User: An aspartate on one helix of this target, a type III effector from Photobacterium ganghwense, meets two arginines and a tyrosine from a 94-residue minibinder.

The target is MEAFFTQLKQQPESVSFSQVMQVINDNYAYAPVTFSNGLGKETLTNPAGTNEGSCRIFAFAQLNKLTEAETLACFGEFYRNDVLQHPAGSDHQNIRHFMKYGWAGIKFDDCPLTTKP

The starting binder is SLRRYYREFYVSLARELARRGVRTQREARRVARRVLREKLREMRREGVSPAEVREFERYIRQFIRNELPGLMEYAERRGGRLDEERYMDYPDVS

The two are predicted to dock like this:
Amino acid sequence: MEAFFTQLKQQPESVSFSQVMQVINDNYAYAPVTFSNGLGKETLTNPAGTNEGSCRIFAFAQLNKLTEAETLACFGEFYRNDVLQHPAGSDHQNIRHFMKYGWAGIKFDDCPLTTKP
Amino acid sequence: SLRRYYREFYVSLARELARRGVRTQREARRVARRVLREKLREMRREGVSPAEVREFERYIRQFIRNELPGLMEYAERRGGRLDEERYMDYPDVS
């Protein structure tokens, strides 16, 4: 994990989504949980079993105290290409909501990640 | 657990949209509603509780209204085809 955090801080644009999924899955056991993203009327509710990549990333980032920028970088090419290149787009709502509301909008019903021995 | 049914819905939707060559929001919504109806019938046949069936239906109808337009934009940027393998990742990050 330390090599990954160094890469994330120094070369965030080199981080791919599949790389992050592998880092998380290698270091944590995952269980589906419900989480919400955003504030007020526009809150996205993600029932347990939906949006599991977002579920993993937000939980991983929260446990490791990543910044909002580092957390967005964990979405890799989906953030850089789909979201940043199309600011008026409507895809990847969990990424776009997090850009708008940040950590204040992230609420988990339970922790989806547990450390492996 | 409704996790299997969510996964099956997304896979079936991706396959139907690809098979039909769907490119418009209106057609995508129509296909998605048909896939939903078939999944709901399957859930009932398998003994899923009425409360869980209602929860699943509520969420998928909300997905059709609020997130399916984004899925179609995502697909269009990739040549209009839904990649079944990558679409499992799209619901993951949407």

What surrounds that aspartate?

Model: It is the target's D82, near its H86, D91 and H92. The site also includes the target's aromatic F17, F75 and F78, and a stretch from P47 to S54. All structures and binding outcomes here are computed, with no measured affinities behind them.

User: Would R77E/R78M hurt the binder's grip on the target?

Model: Yes, predicted binding weakens greatly. On the binder's third helix, R77 forms salt bridges with the target's D82 and D91, and R78 with D82. The variant has no reliable pose. Removing both positive charges and adding a negative one probably clashes with this acidic patch, though the trial cannot separate the edits. The start remains the working design.

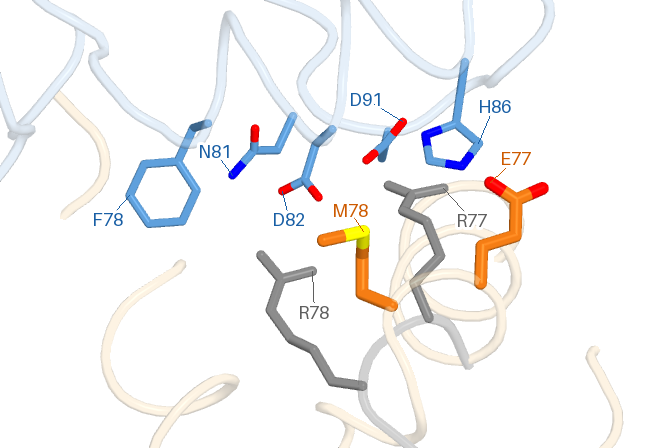
R77E/R78M, laid onto the earlier pose near target D82, H86 and D91, with old side chains gray, new ones orange and target residues blue. Here and below, any dashes link polar atoms that lie close in one sampled model; only those that persist from model to model count as bonds in the text.

User: Does D92Y strengthen binding?

Model: No, predicted binding stays about the same. On the binder's fourth helix, D92 makes backbone hydrogen bonds with target G53 and S54. Tyrosine bonds through its backbone to target E52 and G53, rests against F17 and M21, and hydrogen-bonds to R56, while binder S94 loses a bond to target N51. The extra contacts bring no clear benefit, and the edit is set aside.

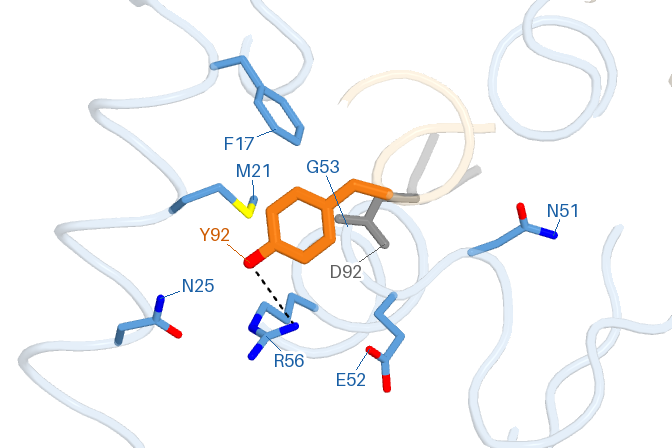
D92Y beside target F17, M21, E52, G53 and R56.

User: My colleague thinks R86E binds more poorly than the working design. Is that true?

Model: No, it is predicted to bind more strongly. Neither residue at this fourth-helix position touches the target steadily. Elsewhere, binder D92 gains hydrogen bonds to target N51 and S54, while binder S94 loses its bond to N51. The effect may be indirect, and the contacts leave its cause unclear. R86E joins the working design.

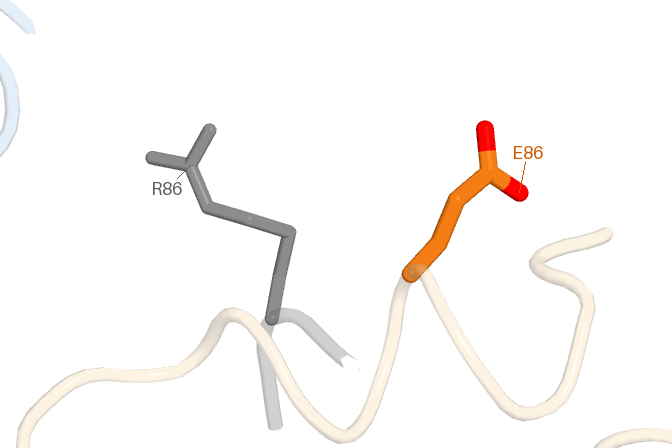
R86E, with the old binder laid onto the new pose and no target residue close enough to draw.

User: Would R78D be a gain or a loss?

Model: A large predicted loss. The binder's R78 pairs with target D82, and with aspartate there, no dependable pose emerges. Turning an attraction into a meeting of two negative charges is the likely cause. R78 stays.

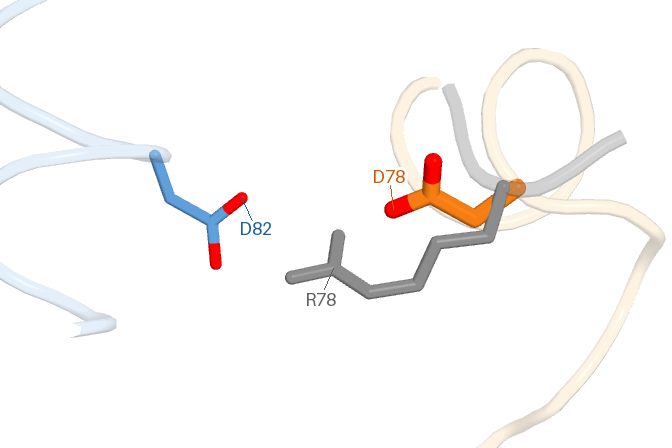
R78D, laid onto the earlier pose beside target D82.

User: Would P91M/D92Y hurt the grip?

Model: No, it should improve it, according to the prediction. Binder P91 lies against target F17, F78 and H92, whereas methionine only grazes N51. Binder Y92 trades the aspartate's contacts with target N51 and S54 for F17, E52, G53 and R56. The pose shifts, and binder V93 gains contact with target F17 and F78, plus a backbone hydrogen bond to S54.

Replacing a rigid proline may let this end of the binder settle differently. D92Y alone was neutral on an earlier background and P91M is not tested alone, so the credit goes to the pair. Both are kept.

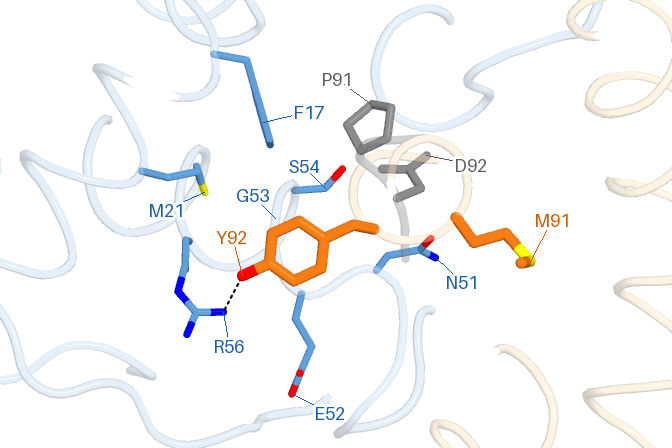
P91M/D92Y near target F17, N51, E52, G53 and R56.

User: Does Y6K strengthen binding?

Model: No, predicted binding gets much weaker. Y6, on the binder's first helix, lies against target P47 and T50, while lysine just brushes A48. Binder Y74 also loses target H92, and binder S94 loses bonds to target N51 and N94. A broad ring probably covers this loop better than a flexible, charged chain. Y6 stays.

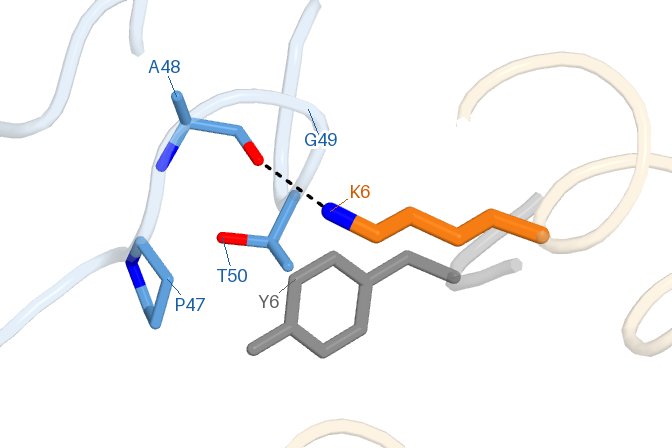
Y6K beside target P47, A48, G49 and T50.

User: Is my colleague correct that R77W binds more poorly?

Model: Yes, the prediction agrees. Binder R77 bridges to target D82 and D91 and hydrogen-bonds to H86, whereas tryptophan only leans on N81. Contacts also rearrange farther away, with binder R3 losing its salt bridge to target E52. Bulk apparently cannot replace positive charge between these aspartates, so R77 stays.

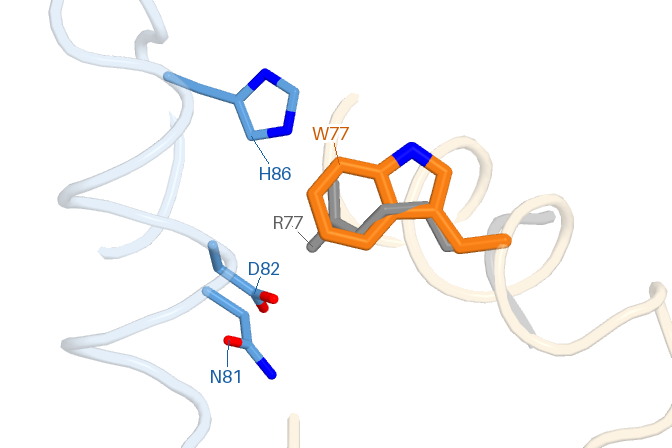
R77W near target N81, D82 and H86, with the old binder laid onto the new pose.

User: Would E67G/D89K be a gain or a loss?

Model: Neither, as modelled. On the binder's third helix, E67 barely reaches target L44 and Q93, and glycine still skims Q93. On the fourth, D89 grazes target F78, while lysine packs against it and forms a salt bridge with target E77. That new charge pair yields no net advantage in this combination, and neither edit is kept.

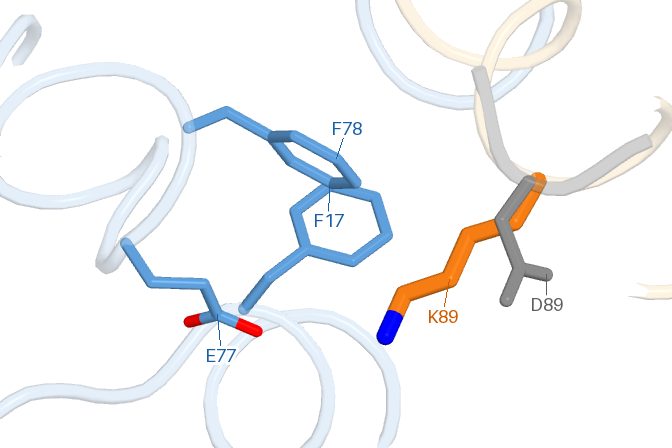
D89K near target F17, E77 and F78.

User: Would Y90V hurt the grip?

Model: Yes, the predicted weakening is large. Y90, on the binder's fourth helix, packs against target D91 and H92 and hydrogen-bonds to the H92 backbone. Valine hardly reaches target F78 and H92, and binder Y74 loses H92 as well. Valine lacks both the ring's reach and its hydroxyl, and either could matter. Y90 stays.

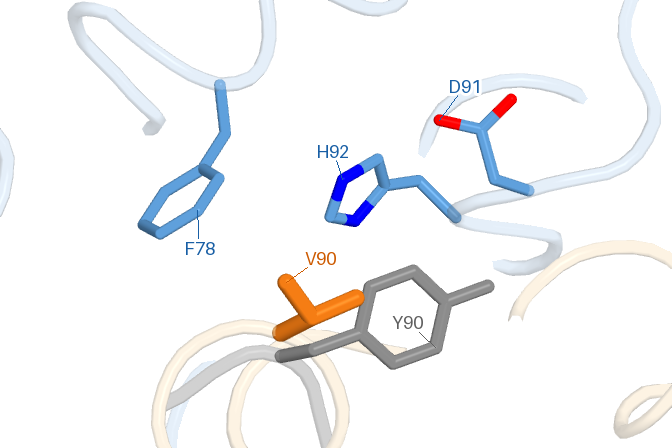
Y90V beside target F78, D91 and H92.

User: Does E67R/Y92W strengthen binding?

Model: No, computed binding is about level. Binder R67 replaces the glutamate's faint contacts with a hydrogen bond to target N46. Binder W92 still covers target F17, E52 and G53 and now packs on R56, but gives up the hydrogen bonds to R56 and the E52 backbone. A larger ring seems tolerated, and the working design is unchanged.

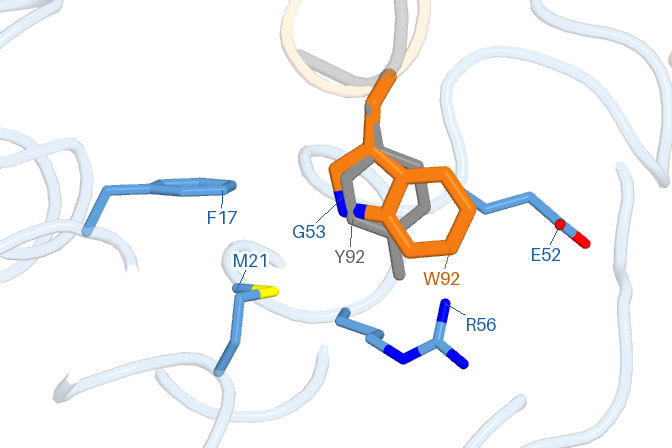
Y92W near target F17, E52, G53 and R56.

User: My colleague expects R3I to bind more poorly. Does it?

Model: No, its predicted binding is stronger. R3, on the binder's first helix, touches target P32 and G49 and forms a salt bridge with E52. Isoleucine sits against target P32 and A48, while binder R7 takes up the bridge to E52. A compact hydrophobic side chain plausibly suits the proline and alanine, with a neighbour supplying the charge. R3I is carried forward.

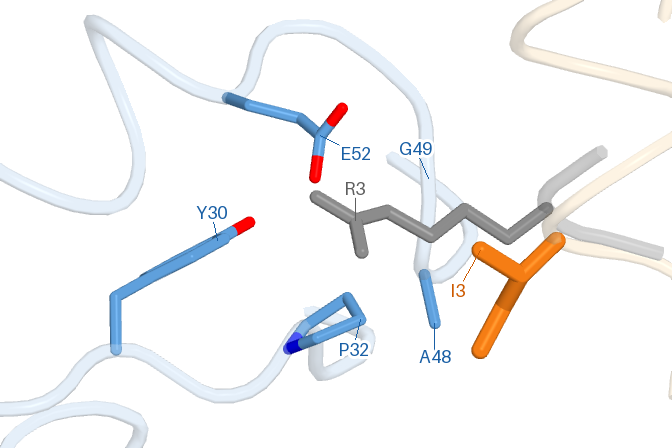
R3I near target P32, A48, G49 and E52.

User: Would Y74R/V93D be a gain or a loss?

Model: A predicted loss. Y74, on the binder's third helix, packs on target F78, D82 and H92, whereas arginine offers only a salt bridge to D82. Binder V93 nestles among target F17, F75 and F78. Aspartate stays there and hydrogen-bonds to target S54 and H92, but burying a charge among phenylalanines is probably costly. The lost ring could matter just as much. Both edits are dropped.

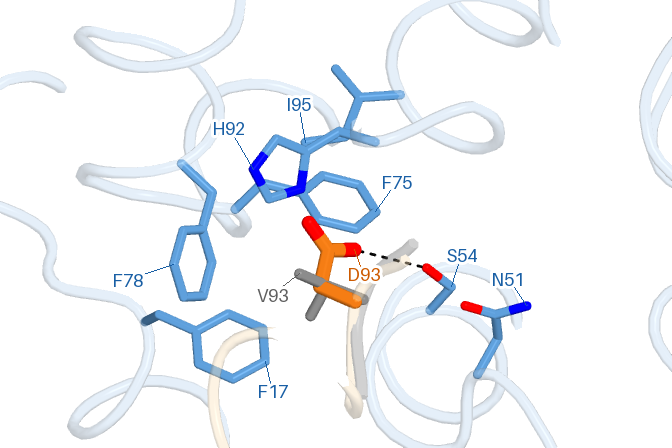
V93D among target F17, S54, F75, F78 and H92.

User: Would E67Q/R78D hurt the grip?

Model: Yes, binding is expected to weaken. Binder Q67 only brushes target Q93, where the glutamate packed, and binder D78 makes no steady contact, forfeiting the bridge to target D82. R78D is the likelier cause, since it was damaging alone, although this time a pose survives and the loss is smaller. Neither edit is kept.

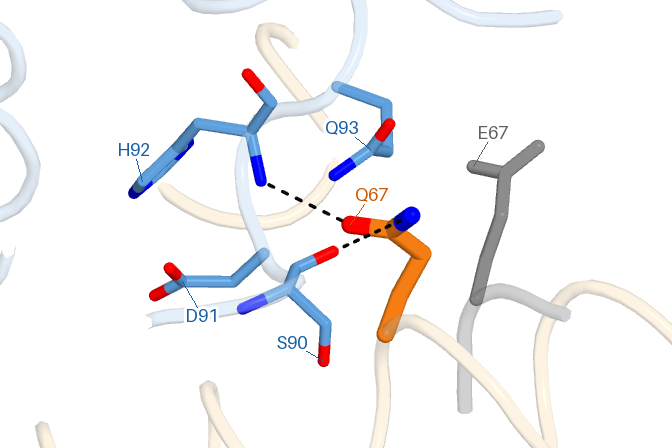
E67Q near target S90, D91, H92 and Q93.

User: Does Y59H strengthen binding?

Model: No, it holds about steady in the prediction. Y59, on the binder's third helix, touches target P47 and T50, and histidine keeps only P47. The smaller ring appears sufficient here, but with no gain, Y59 remains.

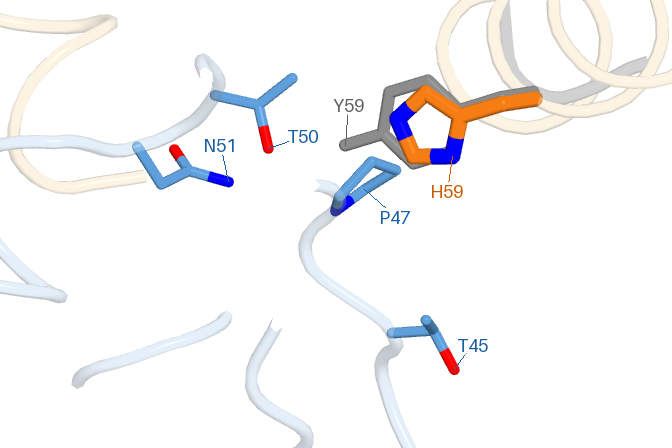
Y59H beside target P47 and T50.

User: Is I3L/Y92Q the poorer binder, as my colleague suspects?

Model: No, predicted binding is comparable. Binder L3 keeps target P32 but loses A48. Binder Q92 keeps target F17 and the backbone bonds to G53 and S54, while losing M21, E52 and R56. This suggests that position 92 can do without a ring, perhaps because its backbone does much of the work. The working design stands.

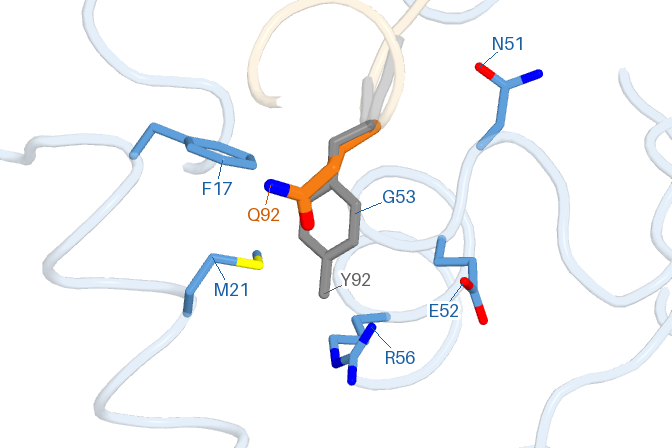
Y92Q near target F17, M21, E52, G53 and R56.

User: Would I3R/N66Q be a gain or a loss?

Model: A loss, as computed. Binder R3 trades target A48 for G49 and reclaims E52, while binder R7 loses that bridge and binder Y10 loses target T50. On the binder's third helix, N66 grazes target Q93, and glutamine adds only a faint touch on L44. The result fits the earlier benefit of isoleucine, though N66Q may contribute. Both edits are dropped.

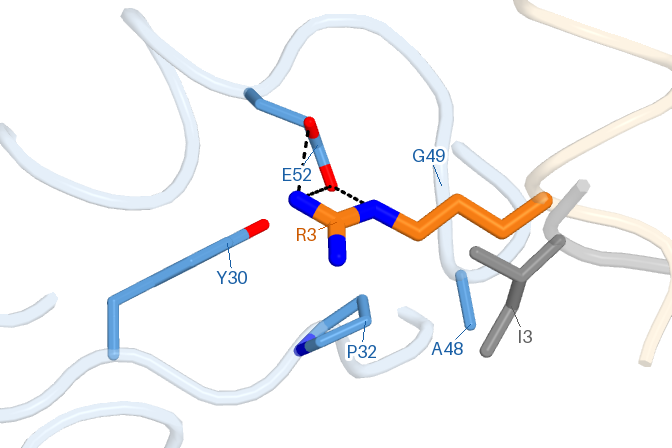
I3R near target P32, A48, G49 and E52.

User: Which design is best overall?

Model: The one carrying R3I/R86E/P91M/D92Y, which has a confidently modelled interface and is predicted to bind far better than the start.

Its sequence is SLIRYYREFYVSLARELARRGVRTQREARRVARRVLREKLREMRREGVSPAEVREFERYIRQFIRNELPGLMEYAERRGGRLDEEEYMDYMYVS

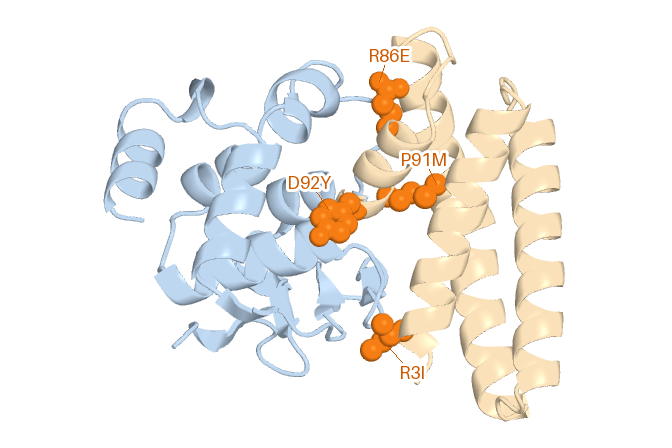
The final complex, with the target pale blue, the binder pale orange and side chains that differ from the start as orange spheres.

User: What does this target want from a binder?

Model: The predictions favor arginines at binder positions 77 and 78, facing the target's acidic D82 and D91. They favor tyrosine at binder position 6 against target P47 and T50, and at 90 against target H92. A compact hydrophobic residue suits binder position 3, beside target P32, with binder R7 serving target E52. Binder Y74 and V93 also look worth keeping against the target's phenylalanines, though they are only changed together.

Binder E86 helps without steady contact, and M91 with Y92 helps as a pair, while positions 59, 67 and 92 appear more forgiving. The predictions argue against acidic or neutral replacements for the two arginines, against lysine at 6 or valine at 90, and probably against burying a charge at 93.